# Mutating an antibody Fv against fungal cytidine deaminase

The target was a fungal cytidine deaminase: MSIPKYTDHNEVTEEEFVKLKGSVIKAKSLAYCPYSKFRVGCTIITESGEFINGANVENASYGAGICAERTAIVKAVSEGQTQFKAIAISGDTKNPITPCGICRQFIREFAPDIPVFMFNEDGEFIKVYLHDLLPLSFGPEDLGVRVSK

The starting Fv, with heavy chain (HC) and light chain (LC) each numbered sequentially: VH: DVQLQESGPSLVKPSQTLSLTCSVTGDFVRRIRISWIRKFPGNRLEYMGFVNGNGDTYYNPSLKSRISITRDTSKNQYYLDLNSVTTEDTATYYCANNRFDYWGQGTLVTVSA VL: DIVLTQSPATLSVTPGNSVSLSCRASQSVEGNVHWYQQKSHESPRLLIKYANRLLSGIPSRFSGSGSGTDFTLSINSVETEDFGMYFCQQTYRYPFTFGGGTKLEIK

This is the structural model for those sequences.
Amino acid sequence: MSIPKYTDHNEVTEEEFVKLKGSVIKAKSLAYCPYSKFRVGCTIITESGEFINGANVENASYGAGICAERTAIVKAVSEGQTQFKAIAISGDTKNPITPCGICRQFIREFAPDIPVFMFNEDGEFIKVYLHDLLPLSFGPEDLGVRVSK
Amino acid sequence: DVQLQESGPSLVKPSQTLSLTCSVTGDFVRRIRISWIRKFPGNRLEYMGFVNGNGDTYYNPSLKSRISITRDTSKNQYYLDLNSVTTEDTATYYCANNRFDYWGQGTLVTVSA
Amino acid sequence: DIVLTQSPATLSVTPGNSVSLSCRASQSVEGNVHWYQQKSHESPRLLIKYANRLLSGIPSRFSGSGSGTDFTLSINSVETEDFGMYFCQQTYRYPFTFGGGTKLEIK
Repeated sequence: MSIPKYTDHNEVTEEEFVKLKGSVIKAKSLAYCPYSKFRVGCTIITESGEFINGANVENASYGAGICAERTAIVKAVSEGQTQFKAIAISGDTKNPITPCGICRQFIREFAPDIPVFMFNEDGEFIKVYLHDLLPLSFGPEDLGVRVSK
Repeated sequence: DVQLQESGPSLVKPSQTLSLTCSVTGDFVRRIRISWIRKFPGNRLEYMGFVNGNGDTYYNPSLKSRISITRDTSKNQYYLDLNSVTTEDTATYYCANNRFDYWGQGTLVTVSA
Repeated sequence: DIVLTQSPATLSVTPGNSVSLSCRASQSVEGNVHWYQQKSHESPRLLIKYANRLLSGIPSRFSGSGSGTDFTLSINSVETEDFGMYFCQQTYRYPFTFGGGTKLEIK
């Protein structure tokens, strides 16, 4: 069980990291989670330098819900952005929250090597890379398709 | 692939405004960050600033608000204006993308009377 | 501003030998250092990002190491096409800064 975990933020500047941390924590307040009462926020930094926030949106039919990560990505893509530099996730837990398997594949479509910053409720974090969360993953290049990375 | 190309005058008189254009072509380039970097005689590189996809900017404080970086999204062009130039602004000017893995060819701008 | 000091300023080498180029930061930049090659009349070419990540298409004889304040670019078995200027850059804090460069030349 030993994927590499990191505590640096090499891929973003100090200024970007401070903003990322603040944004992802605030993004939790956007959650619609009446069934679990578990808030998750997500912030993406795009390669254009923009910050895109999302939060989980639950549904009475549980399979119809959408996670914070997918919410943020769909929002970014709908605004014409598919190139991502970093992604942060925060939940109301003492341990840093990790993306679920569906969200890992969804992120992989756009950014197979992206740093994923996972924050706990106190703003402590670990960083992992998506390729370590989803090893040997299937992607657009396996179908002969070129996308921005 | 992304391709960047700088254009503009090669000679500018002191006290005038140096104006350059970075033209961007290629895949997935509608909304990117563009940085401007210059290389002085003697091989010193200076980061000048950027404009983001949404129009937000950063400028190196060393340029004392003489700098303006803007964009025209309809043309996918990015502009550098440097006001009140002196001979010390003589340099080769480059534009580059956010990851610095694509650079334009560079354009030499000489500032002389 | 974070100052990057490259040494030596000039490095003369016989092709086939290995070299190491140094970049020292005035304060910690974690692993946020990148290495460029620039040949005469060309644009900078990114070789290594984040201290040790070799870009696709760059020969494996290039490698990078370091973190914090001390960084090294190594070229194993220098080839004639490797001669030129080498720059380090930090992107930890604005403004981004570059080192003064190391000229790699034939001995």

Nobody measured binding here; every structure and effect came from computational prediction.

## HC arginine 30 to isoleucine, HC asparagine 98 to tyrosine

We began with two mutations. HC Arg30, in CDR-H1, had no steady target contact, while HC Asn98, in CDR-H3, hydrogen-bonded to the target's Glu47. The pair came out ahead in the prediction and became the parent.

HC Ile30 also made no steady contact, but HC Tyr98 lay against the target's Glu47, Gly49 and Lys85 and hydrogen-bonded to Glu16. A broad ring with a polar tip plausibly suited that patch, though neither mutation was tested alone.

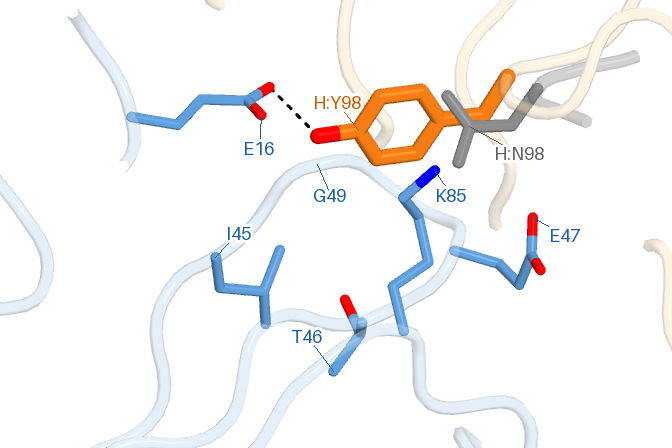
HC asparagine 98 to tyrosine, with the old side chain gray, the new one orange, and target residues including Glu16, Glu47 and Lys85 blue. Here and below, any dashes link polar atoms that lie close in one sampled model; a bond that most other predictions lack is treated as absent in the text.

## LC arginine 53 to asparagine

In CDR-L2, LC Arg53 formed a salt bridge with the target's Glu11 and a hydrogen bond with Tyr129, despite lying near the positive Lys127. Asparagine was expected to reduce affinity, so the parent stayed.

The new residue held no lasting contact, probably lacking both the reach and the charge.

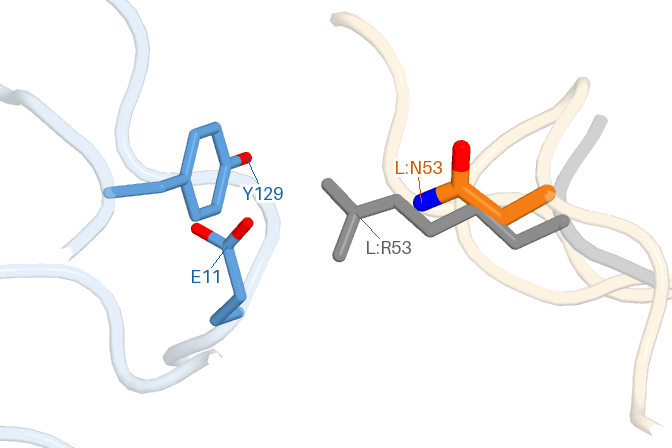
LC arginine 53 to asparagine, beside target Glu11 and Tyr129.

## HC glycine 53 to arginine, LC phenylalanine 96 to isoleucine

HC Gly53, in CDR-H2, shared a backbone hydrogen bond with the target's Ser48, and LC Phe96, in CDR-L3, rested on Thr13. Predicted binding was greatly reduced, and neither mutation was kept.

The variant could not be placed reliably on the target. Arginine may have crowded a close backbone approach, but isoleucine could also have contributed.

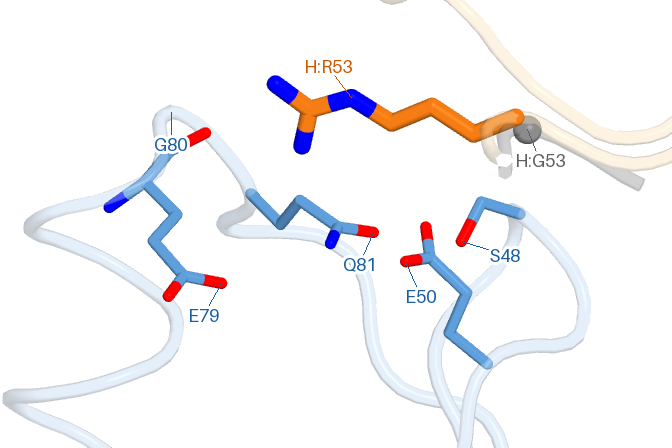
HC glycine 53 to arginine, overlaid on the parent's pose near target Ser48, Glu50 and Gln81.

## HC isoleucine 32 to arginine, LC glutamate 30 to phenylalanine

HC Ile32, in CDR-H1, only grazed the target's Glu47 and Ser48. LC Glu30, in CDR-L1, hydrogen-bonded to the target's His9 backbone and sat near the like-charged Asp8. The modelled interface deteriorated sharply, and the parent remained.

No trustworthy pose emerged, so we could not tell which mutation was responsible.

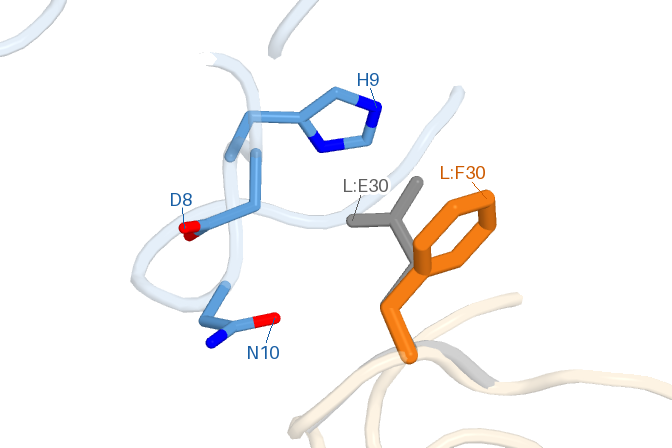
LC glutamate 30 to phenylalanine, overlaid on the parent's pose near target Asp8, His9 and Asn10.

## LC tyrosine 92 to asparagine

LC Tyr92, in CDR-L3, leaned on the target's His9 and Glu14, with a backbone hydrogen bond to the latter. Predicted binding was essentially unchanged, and the tyrosine stayed.

Asparagine lost the packing but preserved the backbone bond, while LC Arg93 picked up contact with the target's Glu14. The ring seemed dispensable here.

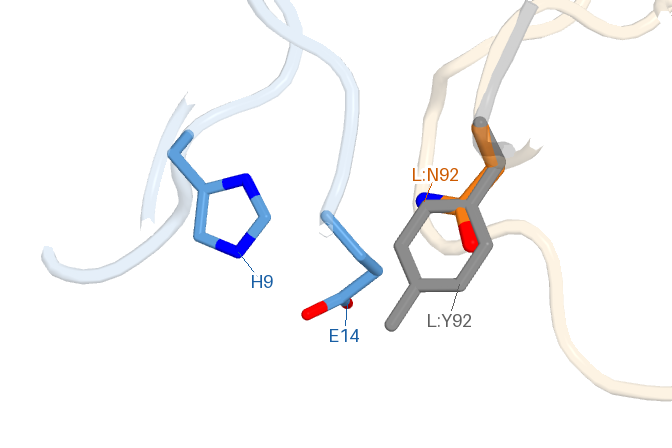
LC tyrosine 92 to asparagine, beside target His9 and Glu14.

## LC tyrosine 94 to arginine

Two positions along, LC Tyr94 covered the target's Thr13 and Glu15 and hydrogen-bonded to Glu15 and Glu16. This variant was expected to be a much weaker binder and was dropped.

Its placement was uncertain. You might expect arginine to suit two glutamates, but charge apparently could not replace the fit of the ring and its hydroxyl.

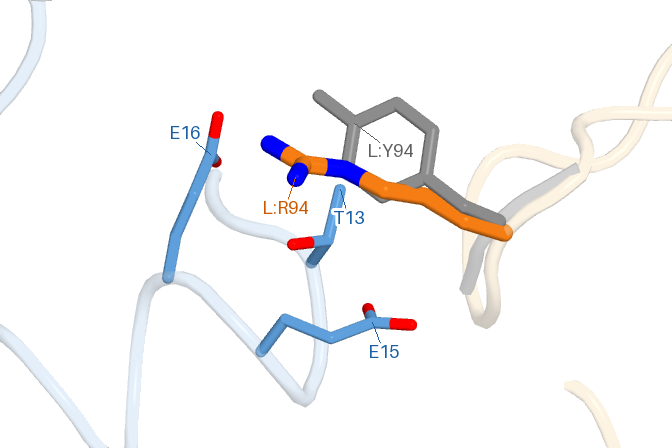
LC tyrosine 94 to arginine, overlaid on the parent's pose near target Thr13, Glu15 and Glu16.

## HC asparagine 54 to methionine

HC Asn54, in CDR-H2, nestled against the target's Glu50. Methionine came out far behind in the prediction, leaving the parent in place.

There was no dependable pose to inspect. A longer, nonpolar side chain may have suited this charged spot poorly, or disturbed the loop.

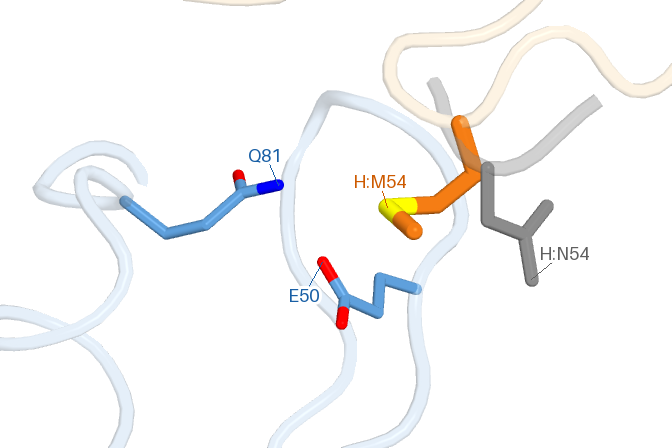
HC asparagine 54 to methionine, near target Glu50 and Gln81.

## HC asparagine 54 to aspartate, LC tyrosine 94 to tryptophan

These same two residues, HC Asn54 by the target's Glu50 and LC Tyr94 by Thr13, Glu15 and Glu16, then changed together. The combination was expected to reduce affinity severely and was discarded.

Again, the complex was uncertain. Aspartate would put a negative charge beside a glutamate, and tryptophan would add bulk while removing a hydroxyl; either might have mattered.

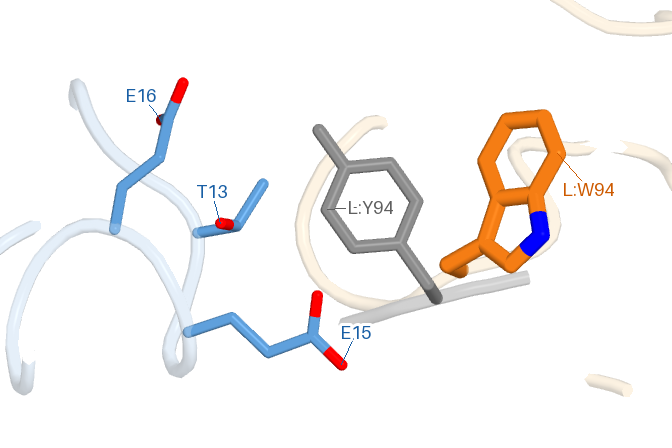
LC tyrosine 94 to tryptophan, near target Thr13, Glu15 and Glu16.

## HC tyrosine 98 to isoleucine, LC tyrosine 92 to serine

HC Tyr98 spanned the target's Glu16, Glu47, Gly49 and Lys85, while LC Tyr92 touched His9 and Glu14. With both rings replaced, predicted binding was reduced, and we kept the parent.

LC Ser92 retained the backbone bond. HC Ile98 still met the target's Glu47 and Lys85 but lost Glu16 and Gly49. Since LC position 92 had tolerated asparagine, the HC mutation was the likelier cause.

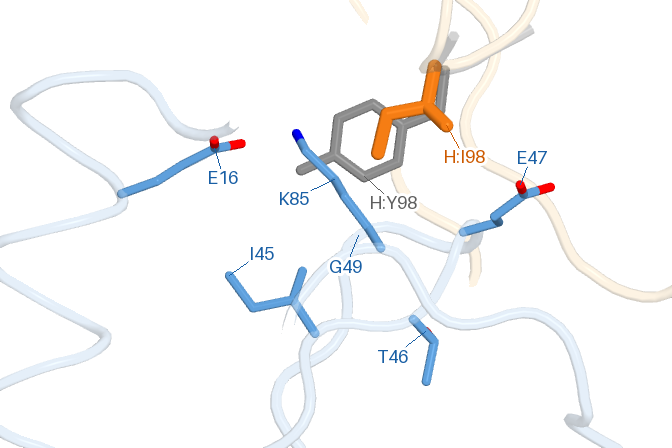
HC tyrosine 98 to isoleucine, among target Glu16, Glu47, Gly49 and Lys85.

## HC isoleucine 32 to leucine, LC phenylalanine 96 to leucine

HC Ile32 skimmed the target's Glu47 and Ser48, and LC Phe96 sat on Thr13. The modelled interface improved, making this the new parent.

Both leucines only brushed those same residues, so the contacts did not explain the gain. Packing within the antibody may have changed, through either mutation or both.

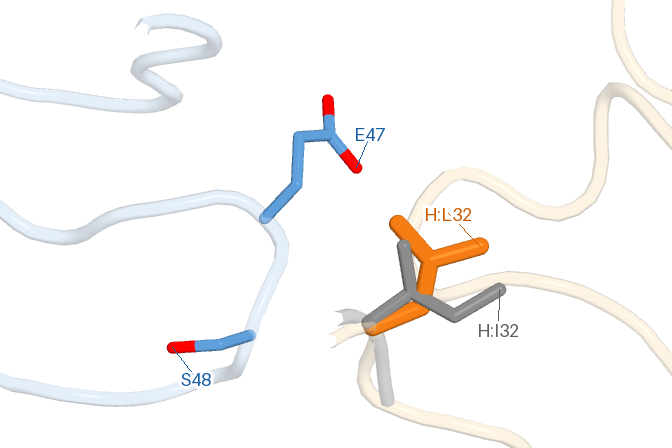
HC isoleucine 32 to leucine, beside target Glu47 and Ser48.

## LC leucine 55 to glutamate

LC Leu55, in CDR-L2, had no persistent contact with the target. The variant came out about level in the prediction and was not carried forward.

Glutamate found no partner either, presumably lying too far away for its charge to matter.

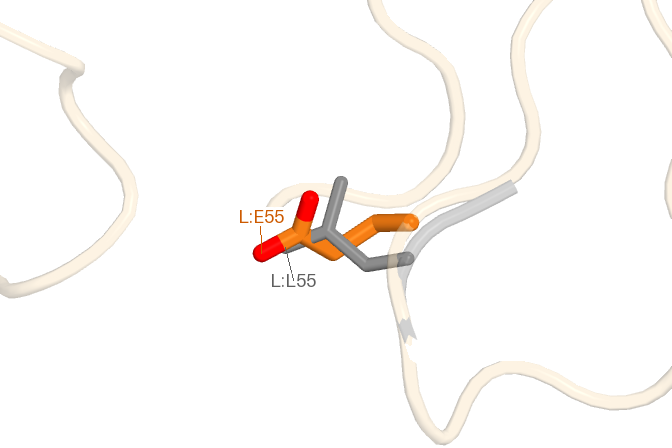
LC leucine 55 to glutamate, with no target residue close enough to draw.

## HC tyrosine 98 to histidine, LC tyrosine 50 to tryptophan

By now HC Tyr98 also touched the target's Ile45, while LC Tyr50, in CDR-L2, lay against Asn10 and Glu11. A far weaker binder was expected from this pair, and the parent stood.

The prediction gave no reliable arrangement. Histidine may have been too short or tryptophan too large, but we could not separate them.

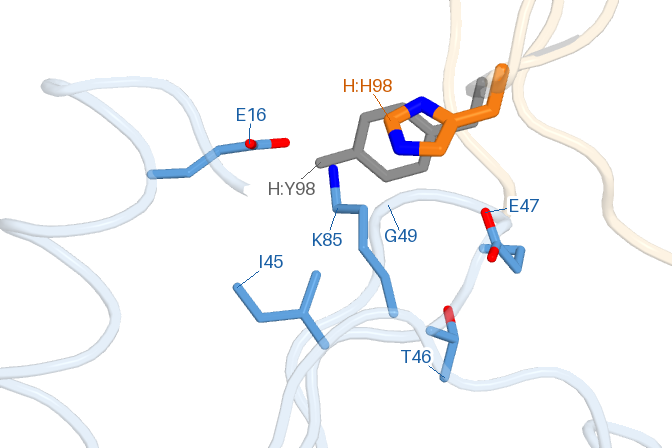
HC tyrosine 98 to histidine, among target Glu16, Ile45, Glu47 and Lys85.

## LC asparagine 32 to glycine

LC Asn32, in CDR-L1, hydrogen-bonded to the target's backbone at Asn10 and Val12. Removing its side chain was expected to enhance affinity, and the variant became the parent.

Glycine gave up both bonds and hardly reached the target's Asn10, so the contacts offered no explanation. Perhaps the extra room or flexibility let the loop settle better.

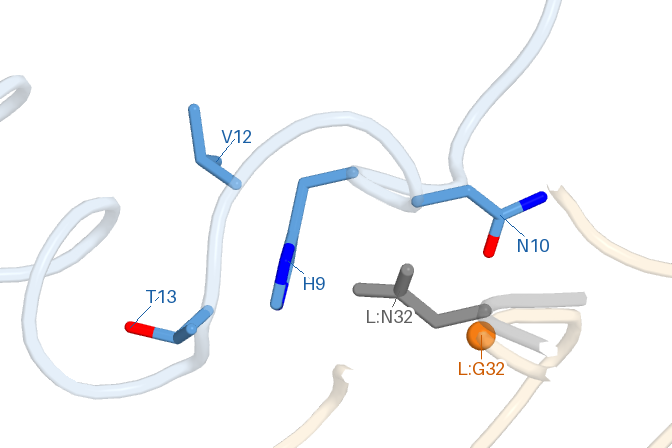
LC asparagine 32 to glycine, near target Asn10 and Val12.

## HC glycine 53 to tyrosine, LC tyrosine 92 to asparagine

HC Gly53 and LC Tyr92 each held a backbone hydrogen bond, to the target's Ser48 and Glu14 respectively. The variant came out behind in the prediction and was set aside.

Both bonds survived, and HC Tyr53 packed against the target's Ser48, but HC Phe28 and HC Ile30 lost contacts with the target's Gln83, Val147 and Gly80. Because LC Asn92 had been neutral in an earlier parent, the added ring probably shifted the neighbouring loop.

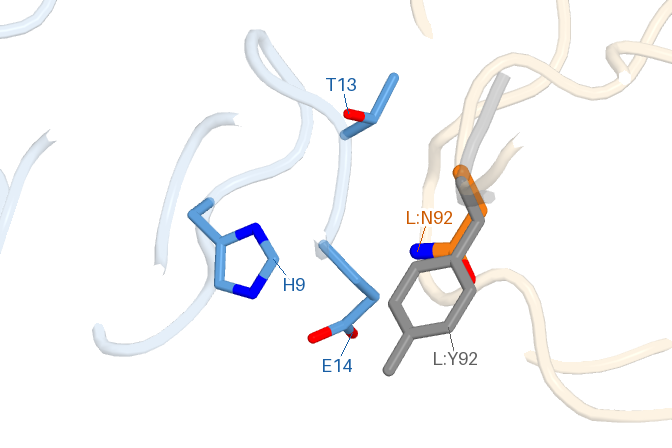
LC tyrosine 92 to asparagine, near target His9, Thr13 and Glu14.

## HC leucine 32 to tyrosine, HC tyrosine 98 to glutamate

HC Leu32 lightly touched the target's Glu47 and Ser48, while HC Tyr98 filled the patch between Glu16 and Lys85. The modelled interface deteriorated, and neither mutation was retained.

HC Tyr32 merely grazed the target's Ser48. HC Glu98 gained a salt bridge with the target's Lys85, but faced the like-charged Glu16 and lost Ile45 and Gly49. That looked like a poor trade, though the mutations were not separated.

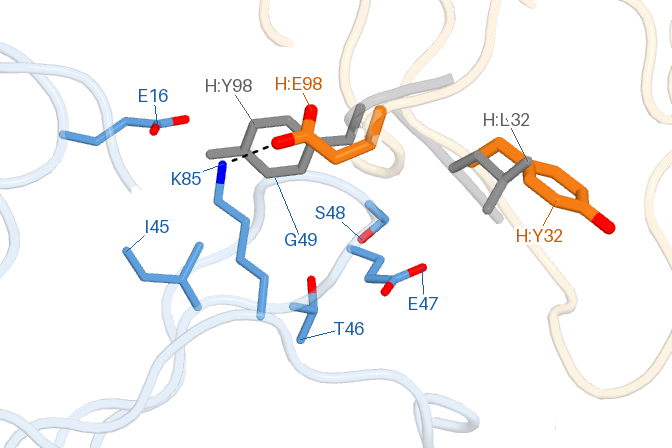
HC tyrosine 98 to glutamate and HC leucine 32 to tyrosine, near target Glu16, Glu47, Ser48 and Lys85.

## What the predictions favored

The best design carried HC Ile30, HC Leu32, HC Tyr98, LC Gly32 and LC Leu96. Confidently modelled, it was expected to be a far stronger binder than the starting Fv: VH: DVQLQESGPSLVKPSQTLSLTCSVTGDFVIRLRISWIRKFPGNRLEYMGFVNGNGDTYYNPSLKSRISITRDTSKNQYYLDLNSVTTEDTATYYCANYRFDYWGQGTLVTVSA VL: DIVLTQSPATLSVTPGNSVSLSCRASQSVEGGVHWYQQKSHESPRLLIKYANRLLSGIPSRFSGSGSGTDFTLSINSVETEDFGMYFCQQTYRYPLTFGGGTKLEIK

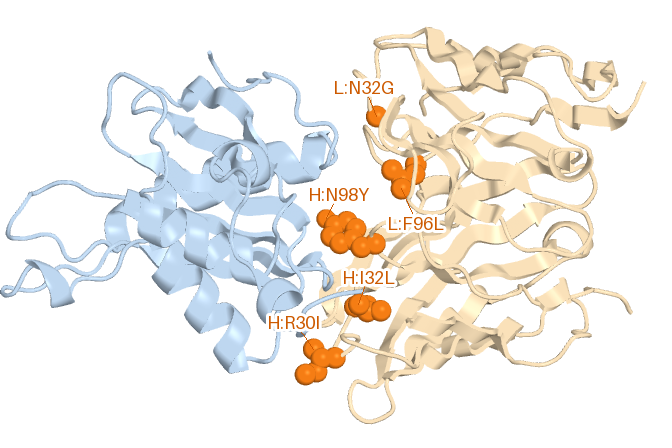
The final complex, with the target pale blue, the binder pale orange and the mutated side chains as orange spheres.

So what did this target want? The predictions favored tyrosines at HC 98 and LC 94, each offering a flat ring and a hydrogen bond to the target's Glu16. They favored a long, positive side chain at LC 53 for the target's Glu11. HC Arg31, HC Arg33 and HC Arg99 likewise paired with the target's Glu50, Glu16 and Glu47, although those positions were never varied.

Elsewhere, the predictions preferred small residues: glycine at LC 32 and HC 53, and asparagine at HC 54. The leucines at HC 32 and LC 96 were supported only as a pair, while LC 92 and LC 55 each tolerated a substitution.

The changes to avoid, according to the predictions, were shortening LC Arg53, enlarging the CDR-H2 residues at 53 and 54, and trading either key tyrosine for a charge, however complementary it looked.